# Shaping a minibinder for a short-chain dehydrogenase

The binder covers a patch of helix, strand and loop on a short-chain dehydrogenase from Chitinophagaceae, where hydrophobic side chains lie among charged ones. The target sequence may represent just one domain of the enzyme.

Target: MTITQIDAFVRKVESENLAVKISLKSREPFIGIFVVSKDYEDLKSKNFWRIIGQKNIQNYQTSKDVNLSRIYSGTEITSLKLV

Starting binder, 94 residues: NIDEDDKELIKDFKKKIKFGEKKKDKLEKRLKEIDDEEERDDYEDAIFSIRQFAEFYKMSKDGNDEELVRLIRIMRKDMPNSFKELIELLKEEQ

Structure prediction before any mutation:
């Protein structure tokens, strides 16, 4: 997906930490939460995005630890859907 | 311009990516032999991480060097423990 497509989606969901189904080119789809942190604009400029995987959602919601996220290429993402 | 410490940061990041890419085929072959689900997940994470770091560098290297250093500092903090652990496992299998 393009930078513009992903950014528009992230901006809709960021304030509520909504769970998203993320489809990938090379791996199975997964459930995650997008993270908007201090480095959001730097990563976005190269089409990269921080996502908390389903296994870490509870820990992230409690701790707010950005290190629980992983960085994904937007070119690897094929679709985004609210769960 | 960037200083000598910044040049060394770029050099070190490239070296880690090159090391990971050289080992990627070996990791993929080893993954086929692993039956334990948790161990398979660790290998898949390492292979995925190697691919993401290599792509990140590819997308970032054509910018100016100051931007490249800033982006490398972000990604360096995101290097997973599973990548480090997998390199150690590969050393043991020699």
């Amino acid at each position: 997906m393009t930078i513009t497509q992903i950014d528009a989606f992230v901006r809709k969901v960021e304030s509520e930490n909504l769970a998203v189904k993320i489809s990938l080119k090379s791996r199975e789809p997964f459930i995650g939460i997008f993270v908007v942190s201090k480095d959001y604009e730097d990563l976005k400029s190269k089409n990269f995005w921080r996502i908390i995987g389903q296994k870490n959602i509870q820990n992230y919601q409690t701790s707010k630890d950005v290190n629980l996220s992983r960085i994904y290429s937007g070119t690897e993402i094929t679709s985004l859907k609210l769960v | 311009n960037i200083d000598e410490d910044d040049k060394e940061l770029i050099k070190d990041f490239k070296k880690k990516i090159k090391f990971g890419e050289k080992k990627k085929d070996k990791l993929e072959k080893r993954l086929k032999e692993i039956d334990d689900e948790e161990e398979r997940d660790d290998y898949e994470d390492a292979i995925f991480s190697i691919r993401q770091f290599a792509e990140f560098y590819k997308m970032s290297k054509d910018g100016n060097d100051e931007e490249l250093v800033r982006l490398i500092r972000i990604m360096r903090k995101d290097m997973p423990n599973s990548f480090k652990e997998l390199i150690e496992l590969l050393k043991e299998e020699q």

All structures and outcomes here are computed, and none has been checked by experiment. Each mutant carries three binder replacements and is compared with the reference, the best design so far.

## 1. What does Glu38Asp + Asp45Asn + Leu71Met do?

This mutant is predicted to bind worse than the starting design. In binder helix 2, Asn45 gives up salt bridges to target Arg27 and Arg70, while Asp38 only grazes target Lys55. Met71, in helix 3, adds target Leu43 to its contacts, but that may not repay the lost charge pairs.

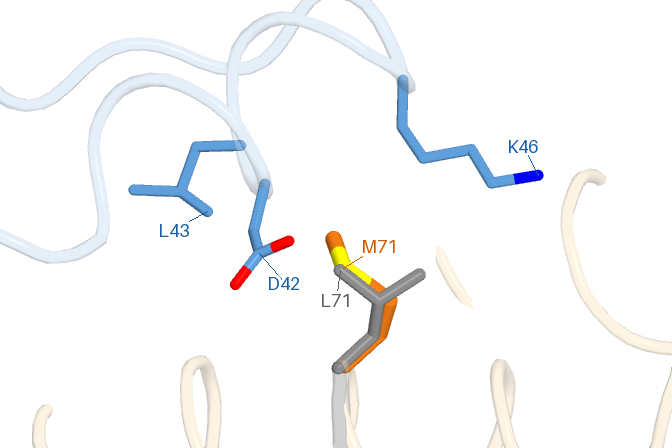
Leu71Met beside target Asp42, Leu43 and Lys46, with the old side chain gray, the new one orange and target residues blue. Dashes in these pictures mark polar contacts in a single prediction; a bond that most other predictions lack is treated as absent in the text.

## 2. How does Glu44Asp + Glu55Asp + Leu71Tyr fare?

Predicted binding is far worse, and the model cannot place the binder reliably. In the reference, Glu44 pairs with target Arg27, Glu55 hydrogen-bonds to target Ser73 and Thr75, and Leu71 rests against target Asp42 and Lys46. The shorter acids may fall short, or the tyrosine may crowd its site.

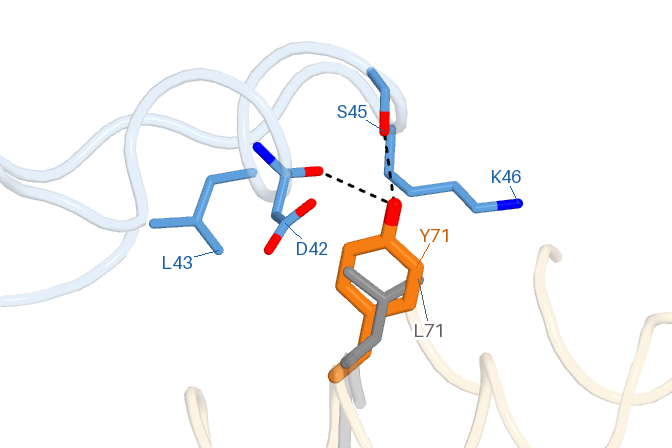
Leu71Tyr with target Asp42, Leu43, Ser45 and Lys46.

## 3. What follows from Lys26Arg + Ser49Asp + Glu55Ile?

The combination is predicted to be damaging. Position 26, in helix 1, stays off the interface. Asp49 turns a hydrogen bond with target Arg70 into a salt bridge. Ile55 exchanges its hydrogen bonds for packing on target Phe48, which binder Met59 stops touching. These contacts single out no culprit.

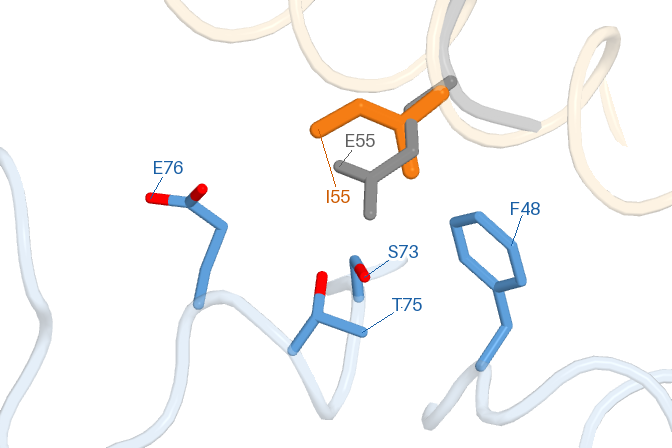
Glu55Ile with target Phe48, Ser73, Thr75 and Glu76.

## 4. What happens with Glu67Gln + Arg70Pro + Asp78Glu?

The mutant is predicted to bind far worse, with no dependable docking arrangement. All three positions lie in helix 3, where Glu67 and Arg70 normally pair with target Lys46 and Asp42, and Asp78 touches target Ile71. Two charges disappear, and proline, lacking a backbone NH, may also disrupt the helix.

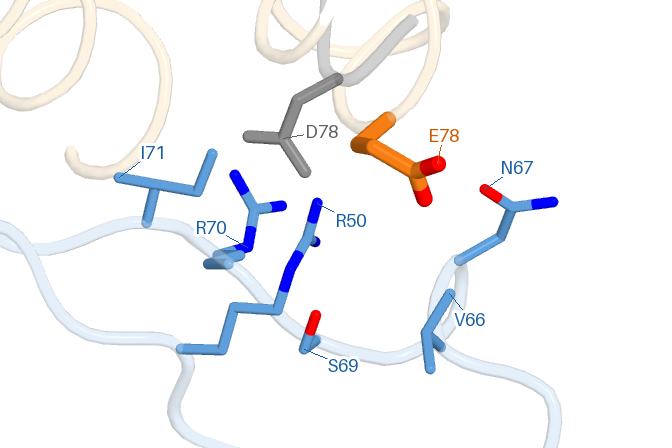
Asp78Glu with target Arg50, Arg70 and Ile71.

## 5. What does Glu44Asp + Phe48Leu + Glu67Lys change?

It is predicted to bind worse. Leu48 keeps the old ring's partners, target Arg27, Tyr72 and Glu76, but the shorter Asp44 hardly reaches that arginine. Lys67 trades the salt bridge to target Lys46 for a hydrogen bond to target Ser45. Losing two charge pairs is a plausible cause.

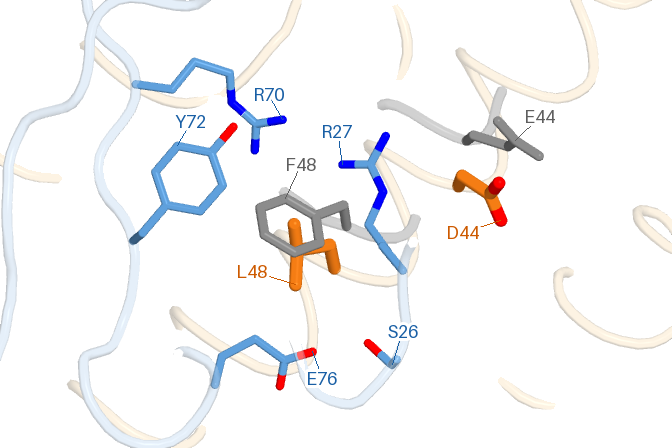
Phe48Leu and Glu44Asp with target Arg27, Tyr72 and Glu76.

## 6. How does Glu38Asp + Gln52Thr + Gly63Trp compare?

This mutant is predicted to bind better and becomes the reference. Trp63 gives a binder loop a broad ring that lies against target Lys46, where glycine offered nothing. Thr52 exchanges a hydrogen bond to the target Ser73 backbone for light contacts, and Asp38 has no steady partner. Added packing may explain the gain, since binder Leu71 also reaches target Leu43.

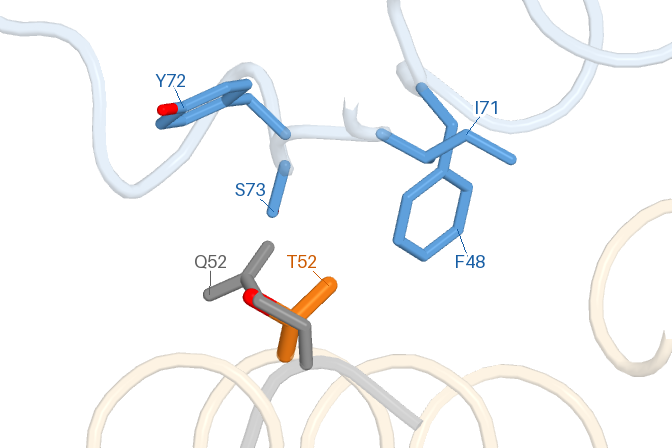
Gln52Thr with target Phe48, Ile71, Tyr72 and Ser73.

## 7. What comes of Phe48Gln + Glu55Ile + Asn81Lys?

The set is predicted to be advantageous, and all three replacements carry forward. In helix 2, Gln48 covers less surface than phenylalanine but stays on target Tyr72 and hydrogen-bonds to target Glu76. Ile55 swaps a hydrogen bond to target Thr75 for packing on target Ser73, while Lys81 makes no lasting contact.

Binder Thr52 now bonds to the target Ile71 backbone. A closer fit along this strand may outweigh two lost salt bridges to target Arg27. Glu55Ile also appears in mutant 3, so its company evidently matters.

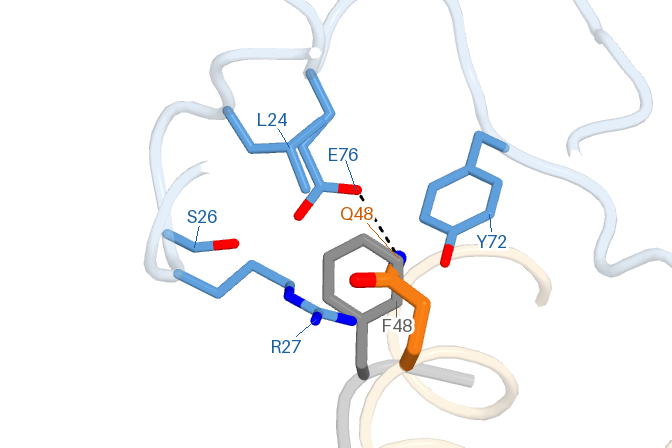
Phe48Gln with target Leu24, Arg27, Tyr72 and Glu76.

## 8. What is the effect of Glu44Arg + Asp45Asn + Met75Phe?

Predicted binding is about the same, so the reference stays. In helix 3, Phe75 spans target Leu43, Phe48 and Ile71, where methionine reaches only the last. Asn45 touches target Arg70 without the former salt bridge, and Arg44 brings positive charge close to target Arg27. Better packing and poorer electrostatics may cancel.

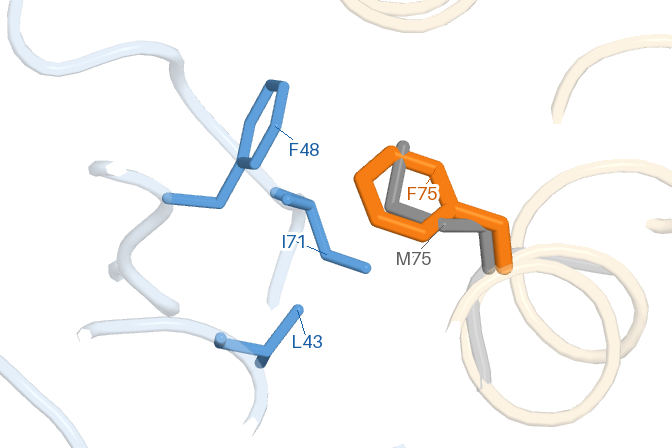
Met75Phe with target Leu43, Phe48 and Ile71.

## 9. Where does Phe56His + Asp78Tyr + Pro80Leu lead?

It is predicted to be very damaging, leaving the binder's position uncertain. In the reference, Phe56 lies against target Phe48, Asp78 pairs with target Arg50, and Pro80 touches target Arg70. Histidine makes a hydrophobic contact more polar and tyrosine removes a charge, so either could contribute.

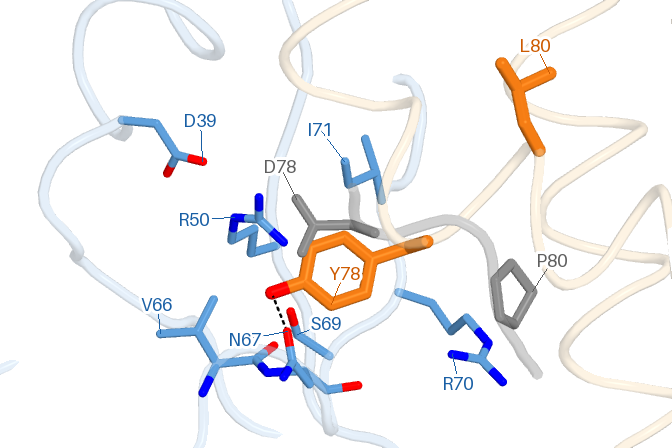
Asp78Tyr and Pro80Leu with target Arg50, Arg70 and Ile71.

## 10. What does Asp38Tyr + Arg51Glu + Thr52Leu do?

These replacements are predicted to be tolerated, without a clear gain, and are not kept. Glu51 leaves target Ser26 for a salt bridge with target Arg27. Leu52 adds packing on target Tyr72 but loses threonine's hydrogen bond to the target Ile71 backbone. With Tyr38 off the interface, the exchanges seem to balance.

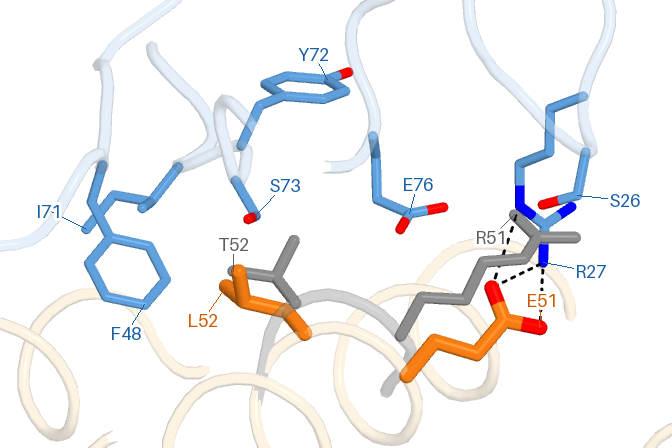
Thr52Leu and Arg51Glu with target Ser26, Arg27, Ile71 and Tyr72.

## 11. How does Asp42Gln + Arg70His + Leu71Thr fare?

The mutant is predicted to bind worse. Binder His70 offers target Asp42 a hydrogen bond in place of a salt bridge. The smaller Thr71 loses target Leu43 and only brushes target Lys46, while binder position 42 remains without a partner. Helix 3 probably grips less well.

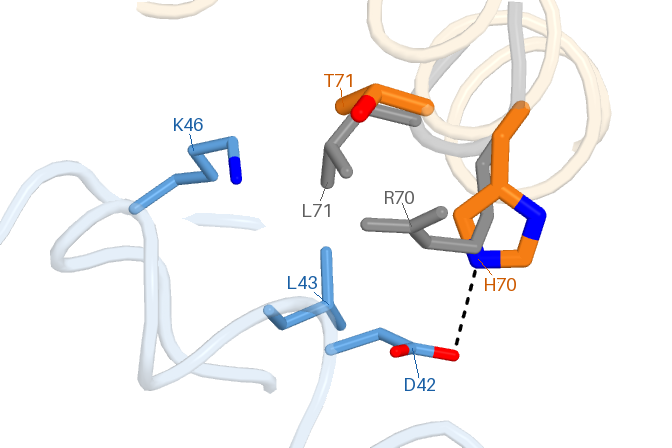
Leu71Thr and Arg70His with target Asp42, Leu43 and Lys46.

## 12. What happens with Arg70Leu + Ile74Met + Asp78Asn?

Predicted binding is far worse, and no trustworthy complex emerges. The replacements remove the charges with which helix 3 pairs with target Asp42 and Arg50. They also alter Ile74, which normally sits on target Asp39, Asp42 and Leu43. The lost charges are likely suspects, though neither is tested alone.

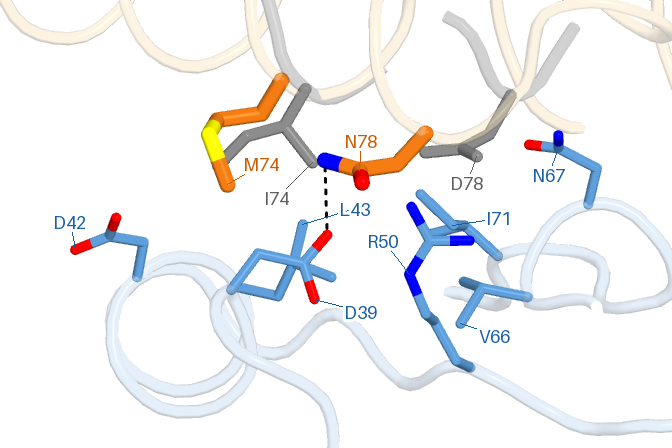
Asp78Asn and Ile74Met with target Asp39, Asp42, Leu43 and Arg50.

## 13. What follows from Asp12Asn + Asp45Asn + Met75Phe?

This combination is predicted to bind better and becomes the reference. Phe75 again covers target Leu43, Phe48 and Ile71. Asn45 gives up its salt bridge but touches target Arg70 and hydrogen-bonds to target Arg27, while binder Arg40 and Asp41 pair with target Glu28 and Arg27.

Mutant 8 shares two of these replacements. Since Asn12, in helix 1, has no steady target contact, the comparison suggests that Arg44 masks their benefit there.

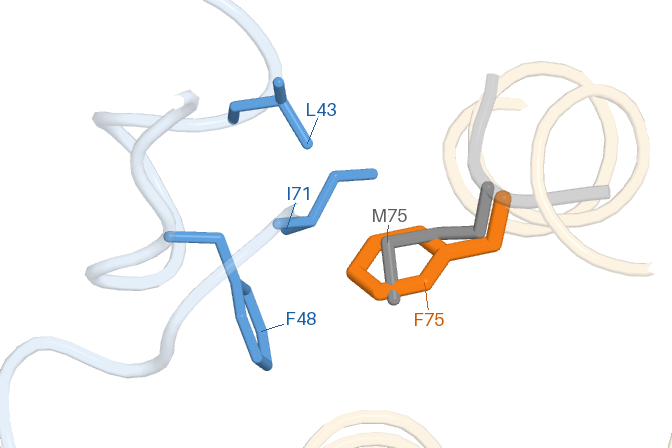
Met75Phe among target Leu43, Phe48 and Ile71.

## 14. What does Thr52Leu + Glu67Phe + Ile74His change?

It is predicted to bind far worse. Leu52 keeps its packing but loses the backbone hydrogen bond. Phe67 touches target Lys46 without a salt bridge, and His74 hydrogen-bonds to target Asp42 but leaves target Leu43. Helix 2 also loses contacts with target Arg27 and Glu28. Because mutant 10 tolerates Leu52, suspicion falls more on the helix 3 replacements.

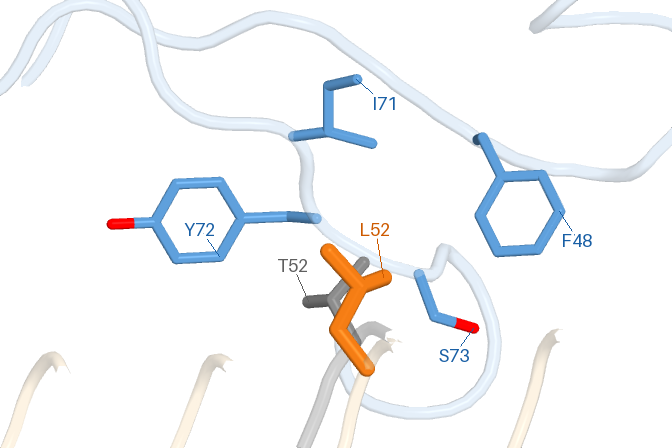
Thr52Leu with target Phe48, Ile71, Tyr72 and Ser73.

## 15. How does Glu44Leu + Thr52Ile + Asp78Leu compare?

The set is predicted to be severely damaging, with no reliable placement of the binder. Three polar side chains become hydrophobic, including Glu44 beside target Arg27. Ile52 lacks a hydroxyl for bonding to the target Ile71 backbone, and Leu78 cannot pair with target Arg50. Extra hydrophobic surface seems a poor substitute here.

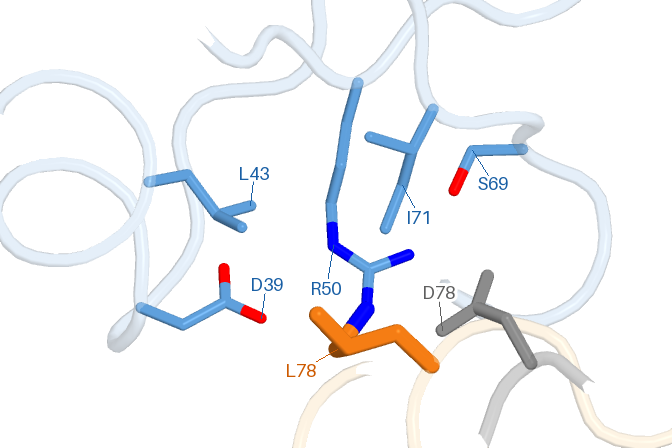
Asp78Leu with target Leu43, Arg50 and Ile71.

## 16. What comes of Asp38Ala + Glu44Arg + Phe75Met?

Binding is predicted to be worse. Ala38 loses the salt bridge that Asp38 makes with target Lys55 in this reference, and Met75 no longer reaches target Leu43. Arg44 still touches target Arg27, but with a matching charge. The result fits a preference for phenylalanine at 75, without isolating it.

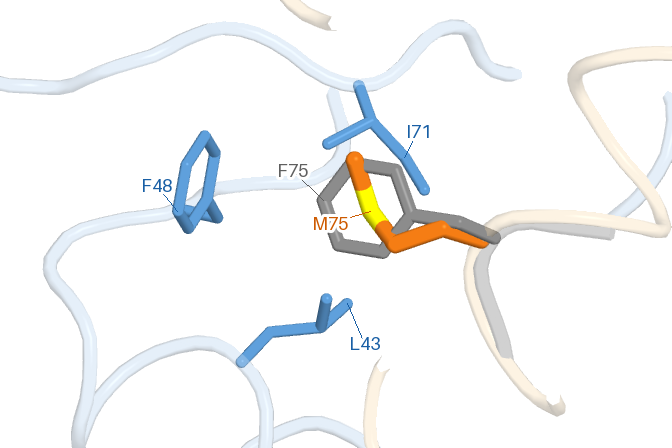
Phe75Met with target Leu43, Phe48 and Ile71.

## 17. What is the effect of Asp41Tyr + Glu44Tyr + Ser49Asp?

This helix 2 mutant is predicted to bind worse. Tyr41 merely leans on target Lys55, where aspartate pairs with both that lysine and target Arg27. Tyr44 adds hydrogen bonds to target Arg27 and Glu28, and Asp49 pairs with target Arg70. These gains apparently fail to offset the lost salt bridges, including binder Arg40's to target Glu28.

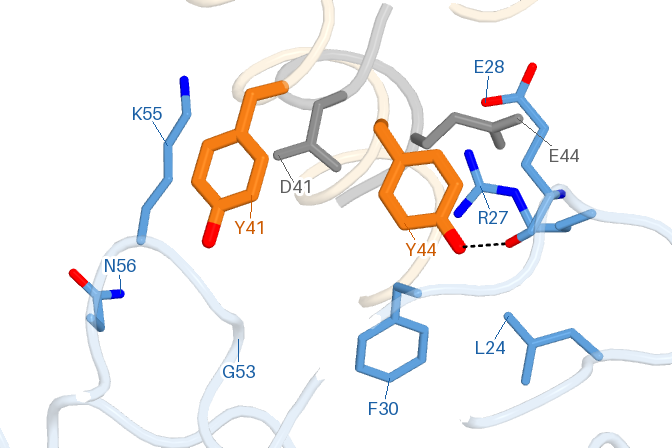
Glu44Tyr and Asp41Tyr with target Arg27, Glu28 and Lys55.

## 18. Where does Phe75Lys + Lys81Asn + Ser82Thr lead?

The mutant is predicted to bind far worse, and its docking is uncertain. In the reference, Lys81 hydrogen-bonds to the target Asn67 backbone and Ser82 has no steady partner. Lys75 is the likeliest problem, since it would put a charge against hydrophobic target Leu43, Phe48 and Ile71.

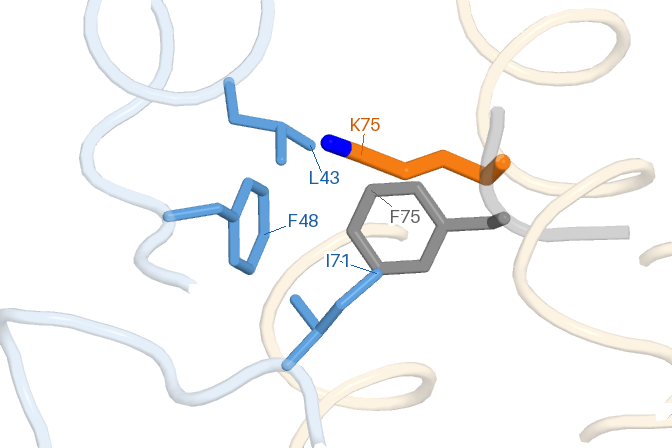
Phe75Lys with target Leu43, Phe48 and Ile71.

## 19. What does Glu44Phe + Arg51Pro + Lys81Gln do?

It is predicted to be highly damaging. Positions 44, 51 and 81 lose their respective contacts with target Arg27, Ser26 and Asn67. Binder Arg40, Asp41 and Asn45 also release target Glu28 and Arg27. Proline may distort helix 2, which would explain losses beyond the replaced positions.

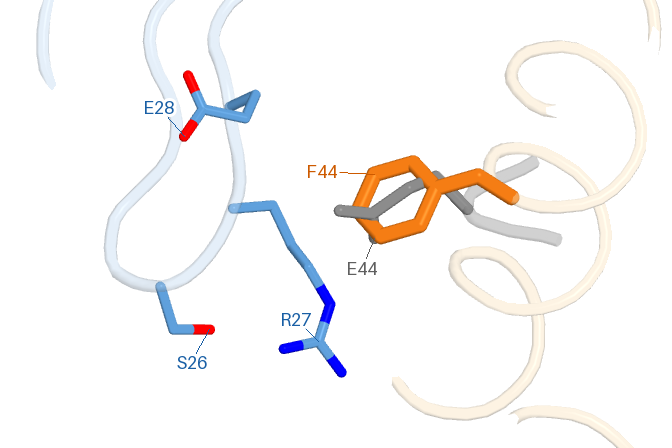
Glu44Phe with target Ser26, Arg27 and Glu28.

## The final design

The best design is mutant 13, which also inherits the replacements of mutants 6 and 7. It is predicted to bind far better than the start, and its interface is modelled with confidence.

Final binder: NIDEDDKELIKNFKKKIKFGEKKKDKLEKRLKEIDDEDERDDYENAIQSIRTFAIFYKMSKDWNDEELVRLIRIFRKDMPKSFKELIELLKEEQ

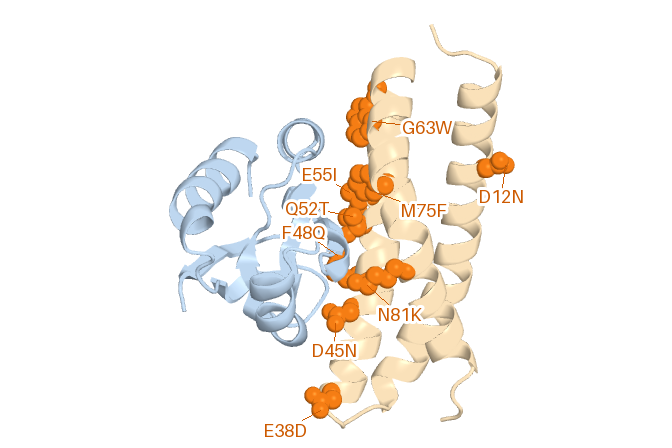
The whole final complex, with the target pale blue, the binder pale orange and side chains that differ from the start as orange spheres.

## What this target wants

The predictions favor a hydrophobic center over target Leu43, Phe48 and Ile71. Binder Phe75 spans all three, supported by Ile55, Phe56, Met59, Leu71 and Ile74, while Trp63 covers target Lys46 and Phe48. Small or neutral polar side chains suit the target strand, where binder Thr52 bonds to the Ile71 backbone and Gln48 rests on Tyr72.

Around this center, the predictions favor complementary charges. In helix 3, Glu67, Arg70 and Asp78 meet target Lys46, Asp42 and Arg50. In helix 2, Asp38 and Asp41 meet target Lys55, Asp41 and Asn45 engage target Arg27, and Arg40 meets target Glu28.

They argue against proline at binder positions 51 and 70, lysine at 75, arginine at 44, and disturbing the helix 3 salt bridges. Every mutant that replaces Asp78 is predicted to bind far worse. Because replacements always come in threes, these preferences remain inferences about individual positions.